The target is an ATP-binding protein from Actinomycetota.

Target sequence: MEIKIGIQHTARELNLESNLSAEEVEAAVAAALKDGGVLTLADEKDRKVLIPGSKIAYVELGEPTGRRVGFGAI

Starting nanobody: QVQLQESGGGLVQAGGSLRLSCAASGSISSFSVMGWYRQAPGKQREFVAISDSGIPIYAGSVKGRFTISRDNAKNTVYLQMNSLEPEDTAVYYCNVRNSRGSYWGQGTQVTVSA

A model of the two together, with the target as the first chain:
Amino acid sequence: MEIKIGIQHTARELNLESNLSAEEVEAAVAAALKDGGVLTLADEKDRKVLIPGSKIAYVELGEPTGRRVGFGAI
Amino acid sequence: QVQLQESGGGLVQAGGSLRLSCAASGSISSFSVMGWYRQAPGKQREFVAISDSGIPIYAGSVKGRFTISRDNAKNTVYLQMNSLEPEDTAVYYCNVRNSRGSYWGQGTQVTVSA
């Protein structure tokens, strides 16, 4: 599953390929958004990405579900 | 190629504890994701706790009560379940996966009585 992470105050977007399900990523993001939290995710090659929860702007899930869920028509 | 066998399920009173074990027939060190799912009667299988490259992730309903761990030398994944509630009643399944495959155990029943 592709995960795209938007970072506050920059146009930069991080991309990683993950072996997690959408539900599992959502749980990790929710935990990171708590005070002092850090989002830690591994890509398919076990490389870790650490992002302070306070710096996350958005998280977009699903290259296989890349039928733009919010729009629904692709 | 990996076979998984869960154990440690059973009947326990609310507020009690259980420790689930998942023994693998081969090395689990090549699987980046490993953990536990559960399925209650009439419900879909849901995620409980997983370890992604050593990073624990918990479903909101079990966070603070359940702890996942693993012992690569014993090829075993554990789930420590504390403060059990009747809503935790389900068949618990072990899962390990990487980019090449996903493997499931046969399940162990956990029943929490009021």
């Amino acid at each position: 599953m592709e995960i795209k992470i938007g970072i506050q105050h920059t146009a930069r977007e991080l991309n990683l390929e993950s072996n997690l399900s959408a539900e599992e990523v959502e749980a990790a993001v929710a935990a990171a958004l708590k005070d002092g939290g850090v989002l830690t995710l591994a890509d398919e090659k076990d490389r870790k990405v650490l992002i302070p929860g306070s710096k996350i702007a958005y998280v977009e899930l699903g290259e296989p579900t890349g039928r733009r869920v919010g729009f629904g028509a692709i | 190629q990996v076979q998984l066998q869960e154990s440690g399920g059973g009947l326990v009173q609310a507020g009690g504890s259980l420790r689930l074990s998942c023994a693998a027939s081969g090395s689990i060190s090549s699987f980046s994701v490993m953990g536990w799912y559960r399925q209650a009667p009439g419900k879909q299988r849901e995620f409980v706790a997983i370890s992604d490259s050593g990073i624990p992730i918990y479903a909101g309903s079990v966070k603070g009560r359940f702890t996942i761990s693993r012992d690569n030398a014993k090829n075993t994944v554990y789930l420590q379940m504390n403060s059990l509630e009747p809503e935790d009643t389900a068949v618990y399944y072990c899962n390990v996966r990487n980019s090449r495959g996903s493997y499931w155990g046969q399940g162990t029943q956990v029943t929490v009585s009021a």

The site spans a target loop (N19, L20, S21), a helix (E23, E24, A27, A28) and a hairpin from T40 to K48 that carries acidic D43, E44 and D46. Numbering is sequential along each chain and follows no antibody scheme. All structures and outcomes are computed predictions, and none has been checked by experiment. Each round edits the binder in the best design so far, called the reference.

## Round 1: Positions 97 and 99

R97→H and S99→F change CDR3. Binder R97 forms a salt bridge with target E24 and a hydrogen bond to the N19 backbone, while S99 grazes N19. The variant ranks far lower, with no reliable pose. Losing arginine's reach and charge is a plausible cause, though phenylalanine may contribute.

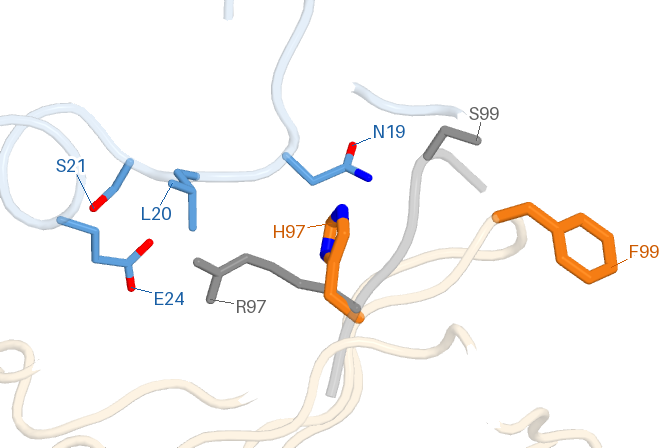
R97→H and S99→F are overlaid on the reference pose near target N19 and E24, with old side chains gray, new ones orange and target residues blue. Dashes in these pictures mark polar contacts in a single prediction; the text counts only contacts that most of the models share.

## Round 2: Positions 32 and 57

S32→D replaces a CDR1 hydrogen bond partner of target N19, and I57→P replaces a CDR2 side chain lying against target L20, E24, A27 and A28. This pair ranks far lower and cannot be placed confidently. Proline may distort the binder, and aspartate may be repelled by the acidic hairpin.

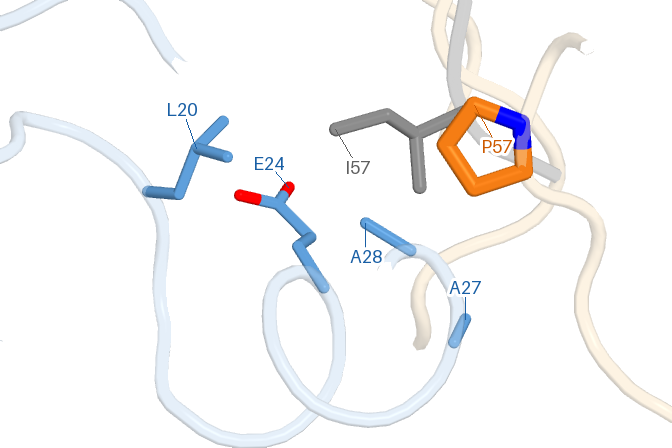
I57→P is shown with target L20, E24, A27 and A28.

## Round 3: Positions 58 and 97

Y58→H alters a residue that brushes target A27, while R97→H again changes the partner of target N19 and E24. The result ranks far lower, its pose uncertain. Sharing R97→H with round 1 implicates that edit, although it is never tested alone.

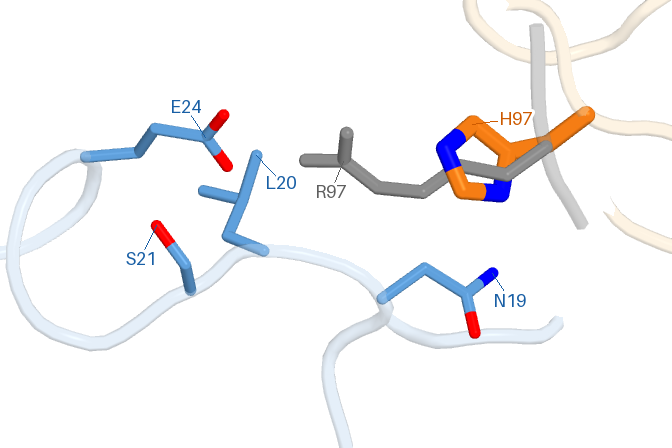
R97→H is overlaid on the reference pose beside target N19 and E24.

## Round 4: Positions 32 and 50

S32→N lengthens the side chain bonded to target N19, and I50→V trims a CDR2 residue resting on target E24. The design ranks higher and becomes the reference. Binder N32 keeps the N19 bond and adds hydrogen bonds to target D46 and the E44 backbone, while V50 still meets E24. The amide's reach, valine's smaller size or both could help.

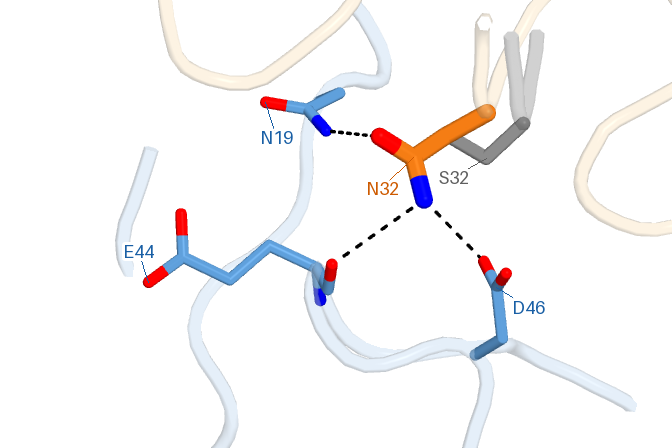
S32→N appears with target N19, E44 and D46.

## Round 5: Positions 30 and 52

S30→H changes a CDR1 residue without a steady contact, and D52→H changes a CDR2 residue against target L20. Together they rank higher, and both carry forward. Binder H30 hydrogen bonds to target D46, while H52 contacts target L20, L41 and A42 and bonds to the A42 backbone. Binder I55 loses target L41. The new bonds and the removal of negative charge near an acidic site are likely contributors.

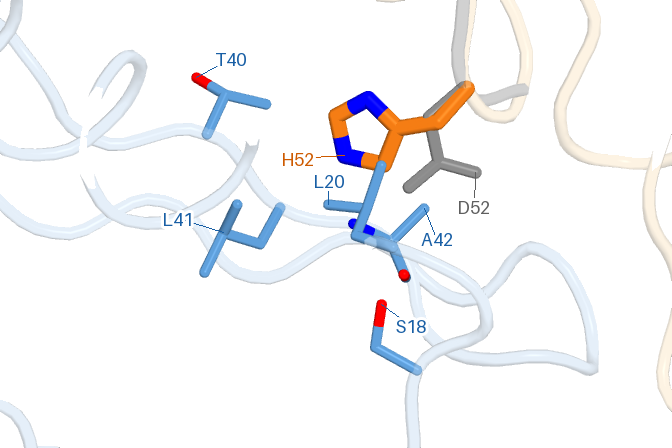
D52→H is shown beside target L20, L41 and A42.

## Round 6: Positions 50 and 52

V50→I restores isoleucine against target E24, and H52→Y enlarges the ring against target L20, L41 and A42. The variant ranks far lower. Those contacts persist and Y52 adds a bond to target S18, but binder V33 loses target N19 and L20, and N32 loses the bond it makes to the target D43 backbone in the reference. Extra bulk may displace CDR1.

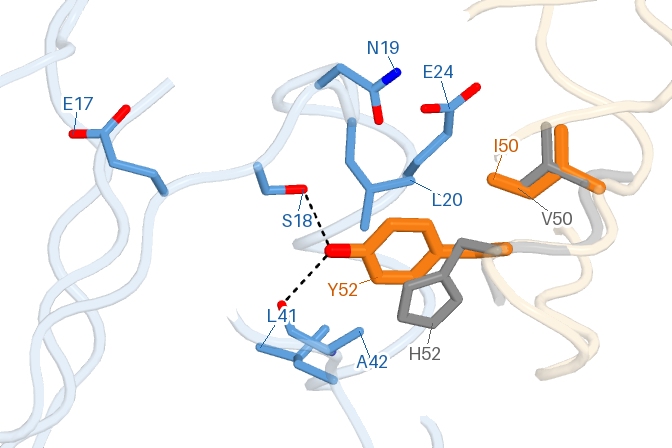
H52→Y and V50→I appear with target S18, L20, E24 and A42.

## Round 7: Positions 32 and 98

N32→R replaces the amide bonded to target N19 and the D43 backbone, and N98→Q extends a residue that skims N19. The pair ranks lower. R32 gains a salt bridge with target D46 and a bond to the E44 backbone but gives up both earlier bonds, while Q98 stays peripheral. Charge pairing seems insufficient to replace the link to N19.

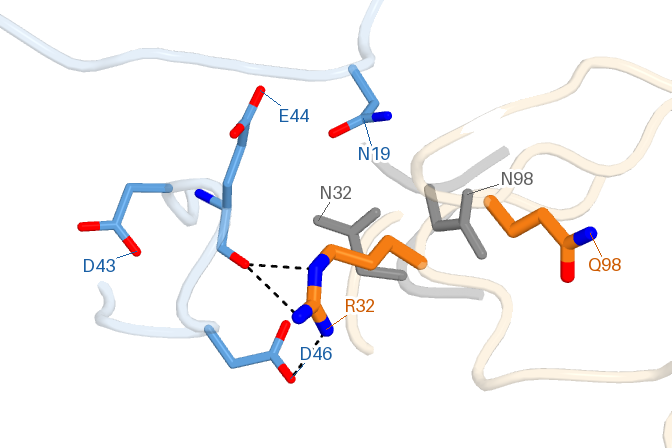
N32→R and N98→Q are shown near target N19, D43, E44 and D46.

## Round 8: Positions 32 and 53

N32→T changes the same amide, and S53→K replaces a serine hydrogen bonded to target D46. This design ranks lower. T32 bonds to target N19 and E44, and K53 forms a salt bridge with D46 and bonds to the D43 backbone. Binder H52 loses target L41, but the contacts do not clearly explain the drop.

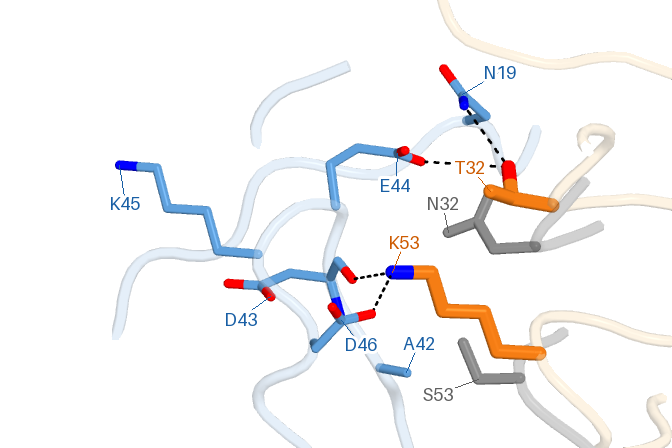
S53→K and N32→T appear with target N19, D43, E44 and D46.

## Round 9: Positions 32 and 53

N32→V and S53→L put hydrophobic side chains where the reference bonds to target N19, D43 and D46. The combination ranks far lower. V32 rests on target D46 and L53 on A42 and K48, without those hydrogen bonds, and binder V33 and I55 also lose contacts. Covering polar groups without bonding to them is probably costly.

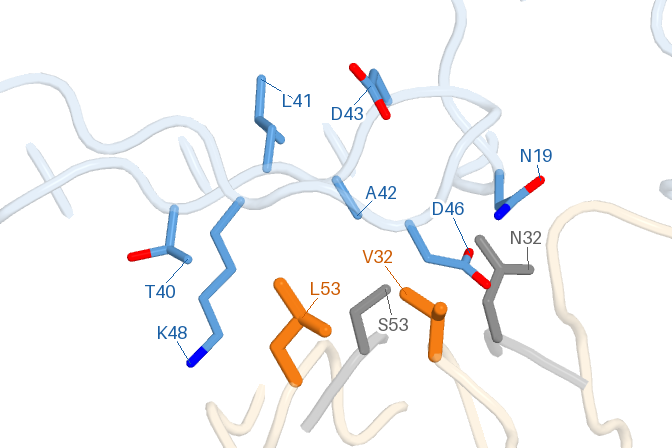
S53→L and N32→V are shown with target N19, A42, D46 and K48.

## Round 10: Positions 32 and 99

N32→Y swaps the partner of target N19 and D43 for a ring, and S99→T alters a marginal contact with N19 and E44. The result ranks lower. Y32 engages only target E44, T99 grazes N19, and binder V33 loses target L20. Tyrosine may be too large to link the loop and hairpin.

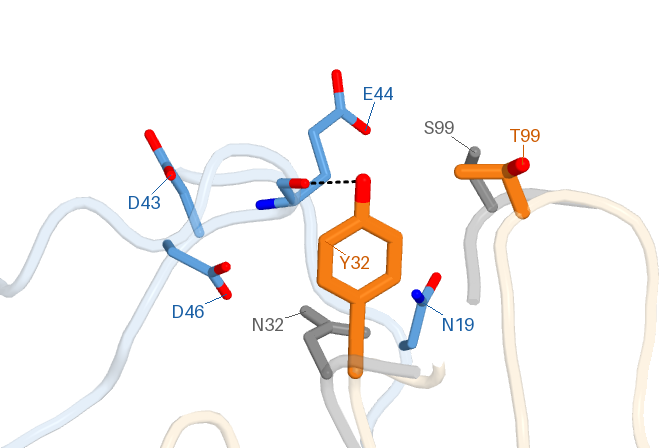
N32→Y and S99→T appear near target N19, D43 and E44.

## Round 11: Positions 32 and 53

N32→R again replaces the amide facing target N19 and D43, while S53→G removes the hydroxyl bonded to D46. The variant ranks lower. R32 turns to target E44 and D46, and G53 only brushes target K48. As in round 7, leaving N19 may be the cost.

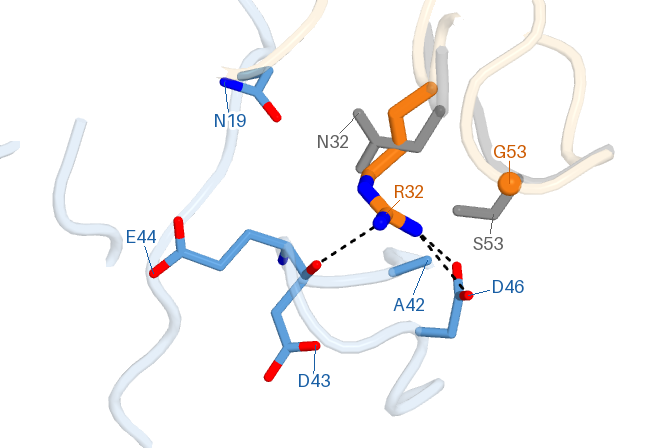
N32→R and S53→G are shown beside target N19, E44 and D46.

## Round 12: Positions 32 and 55

N32→D makes the partner of target N19 and D43 acidic, and I55→S shrinks a side chain lying on target T40 and K48. These edits rank lower. D32 holds no steady contact, S55 scarcely reaches T40, and binder H52 loses target A42, although binder F31 gains E44 and D46. Both charge repulsion and lost hydrophobic packing are plausible causes.

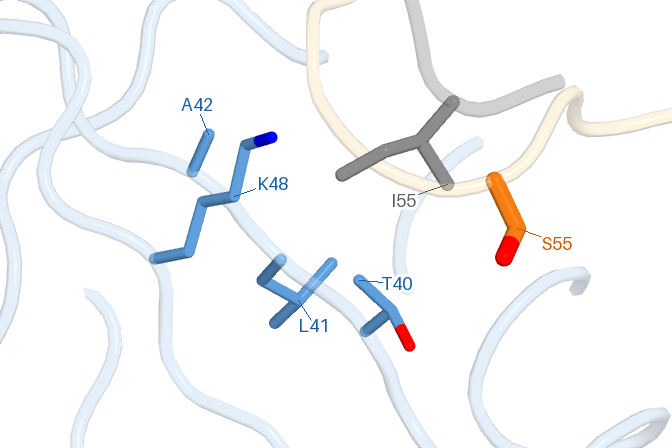
I55→S appears with target T40, L41, A42 and K48.

## Round 13: Positions 32 and 55

N32→Q lengthens the amide bonded to target N19 and D43, and I55→T puts a smaller, polar residue by T40 and K48. The design ranks lower. Q32 keeps N19 and engages target E44, but T55 only skims T40, and binder H52 again loses target A42. The repeated loss suggests that I55 helps seat CDR2 on the hairpin.

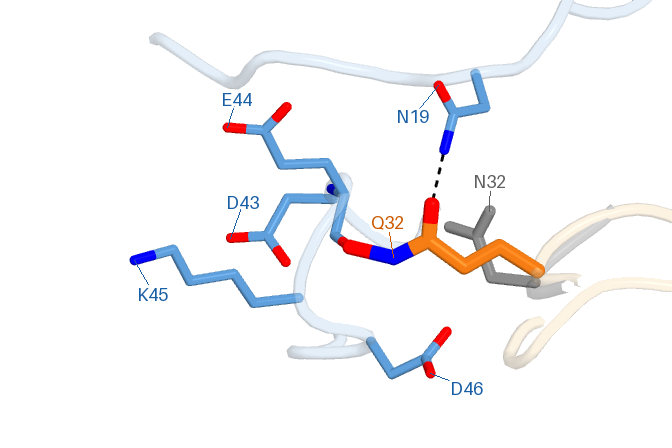
N32→Q is shown with target N19, D43 and E44.

## Round 14: Positions 50 and 52

V50→H enlarges the residue against target E24, and H52→W enlarges the one against L20, L41 and A42. The pair ranks far lower and yields no dependable pose. Crowding is a reasonable guess, with no contacts available to confirm it.

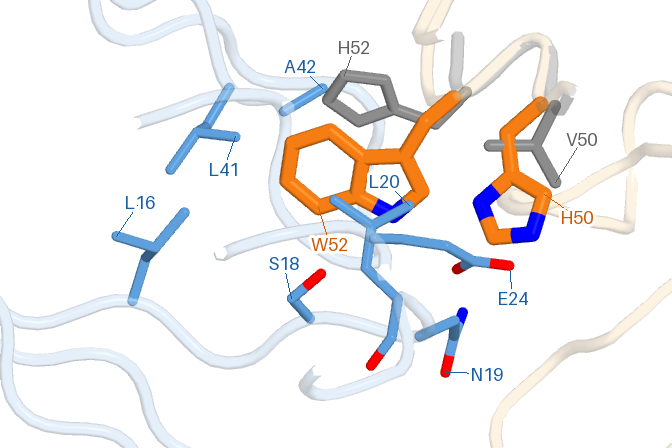
H52→W and V50→H are overlaid on the reference pose near target L20, E24 and A42.

## Round 15: Positions 29 and 52

S29→E changes a CDR1 residue with no steady contact, and H52→N replaces the ring against target L20, L41 and A42. The variant ranks higher and becomes the reference. E29 stays off the interface, while N52 retains L20 and A42, including the backbone bond. Binder N32 trades its target D43 bond for bonds to D46 and the E44 backbone. A smaller residue at 52 may let CDR1 settle, though an indirect effect of E29 remains possible.

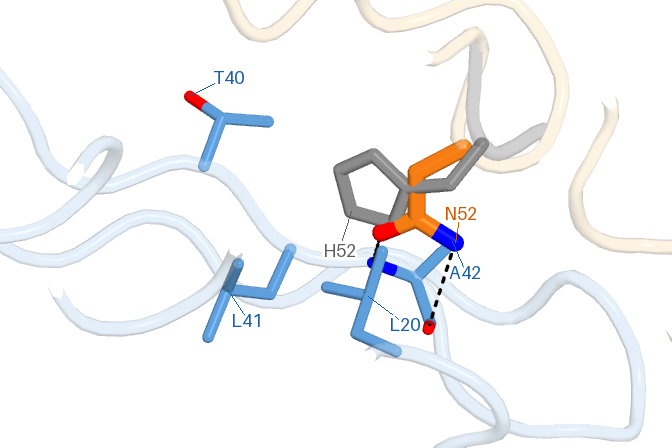
H52→N appears beside target L20, L41 and A42.

## Round 16: Positions 50 and 52

V50→I adds bulk against target E24, and N52→D puts a charge against L20 and A42. This combination ranks far lower. I50 now also touches target L20, D52 keeps the A42 backbone bond, and binder Y37 loses a bond to target S21. Both edits restore starting residues, perhaps bringing back crowding and charge repulsion.

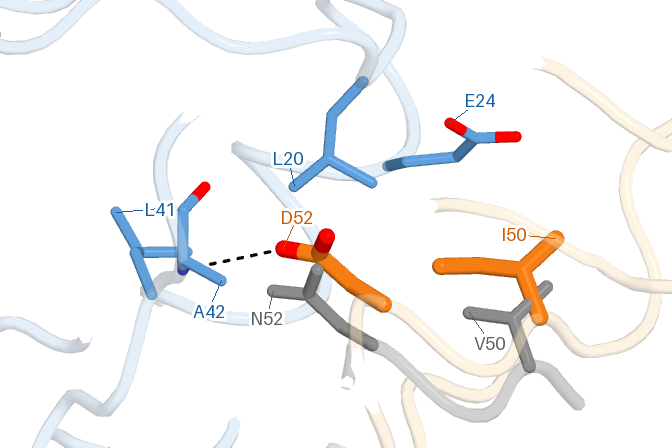
N52→D and V50→I are shown with target L20, E24 and A42.

## Round 17: Positions 50 and 52

V50→I, against target E24, now accompanies N52→Y, against L20 and A42. The result ranks far lower. Y52 adds target L41, but binder N32 loses target E44 and D46. As in round 6, bulk in CDR2 appears to cost CDR1 its fit.

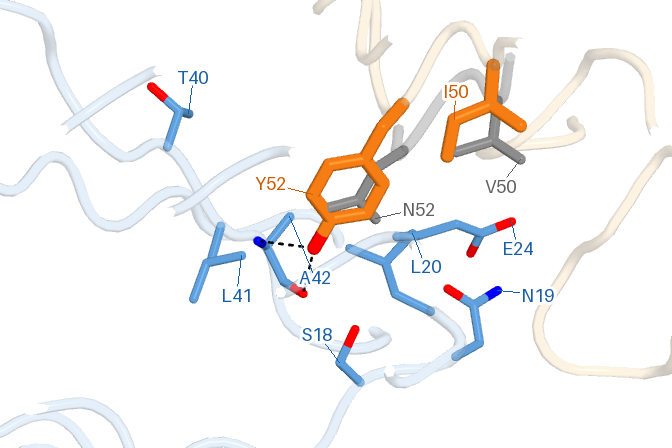
N52→Y and V50→I appear near target L20, E24, L41 and A42.

## Round 18: Positions 32 and 53

N32→S shortens the residue bonded to target N19, E44 and D46, and S53→G removes another partner of D46. The variant ranks about level, so the reference stays. S32 keeps the N19 bond and touches E44, while G53 makes only glancing contacts. The lost hairpin bonds therefore seem dispensable in this background.

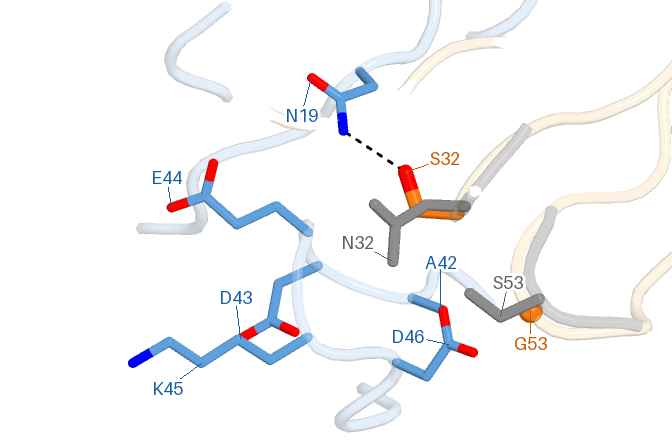
N32→S and S53→G are shown with target N19, E44 and D46.

## Round 19: Positions 32 and 33

N32→Y replaces the amide linking target N19, E44 and D46, and V33→E puts an acid where valine rests on target N19 and L20. The design ranks far lower, with no trustworthy pose. Tyrosine accompanies a smaller drop in round 10, so a charge against hydrophobic L20 may add to the harm, although the references differ.

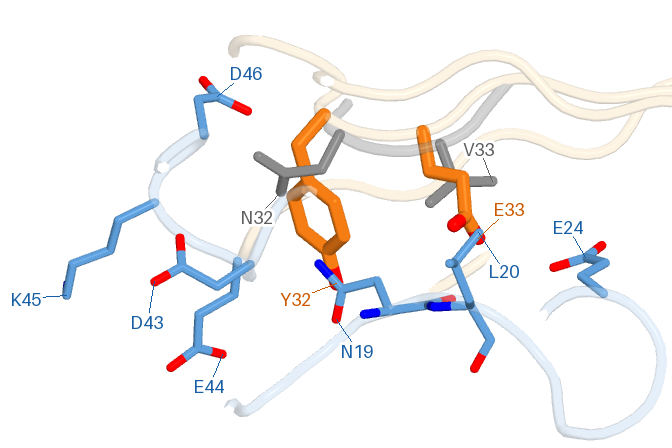
N32→Y and V33→E are overlaid on the reference pose near target N19, L20 and E44.

## The resulting design

The best design comes from round 15: QVQLQESGGGLVQAGGSLRLSCAASGSIEHFNVMGWYRQAPGKQREFVAVSNSGIPIYAGSVKGRFTISRDNAKNTVYLQMNSLEPEDTAVYYCNVRNSRGSYWGQGTQVTVSA

It carries S29→E, S30→H, S32→N, I50→V and D52→N. It ranks far higher than the start, and its predicted interface is moderately confident.

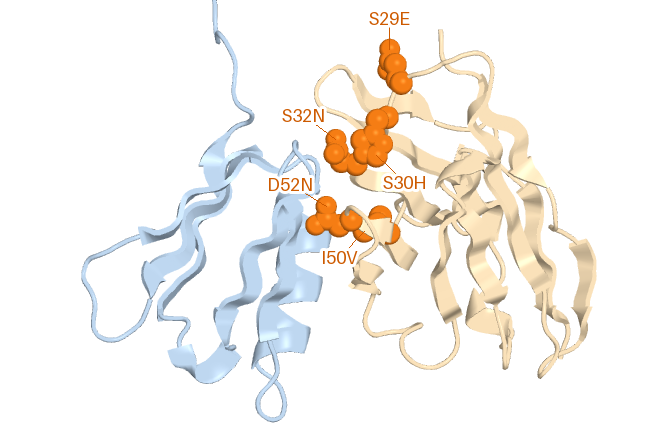
The final complex shows the target in pale blue and the binder in pale orange, with side chains that differ from the start as orange spheres.

## What the predictions favor

Because edits come in pairs, preferences at single positions are inferences. At the target's loop and helix, the predictions favor binder R97 for its reach to N19 and E24, with hydrophobic V33 and I57 around target L20. Binder framework residues Y37 and F47 also contact this region but are untested.

Along the hairpin, they favor hydrophobic I55 on target T40, L41 and K48, and a compact, neutral, polar residue at binder 52 that bonds to the target A42 backbone. Valine is preferred at binder 50. Position 32 suits asparagine or serine bonded to target N19. Binder H30 and S53 bond to target D46, though glycine at 53 is tolerated alongside S32.

The predictions disfavor extra bulk at binder 32, 50 and 52, acids at 32, 33 and 52, hydrophobic replacements at 32 and 53, small polar residues at 55 and proline at 57. Although the site is acidic, every variant that adds a salt bridge to target D46 ranks lower, so compact hydrogen bonding groups appear to suit this hairpin better than long, positively charged ones.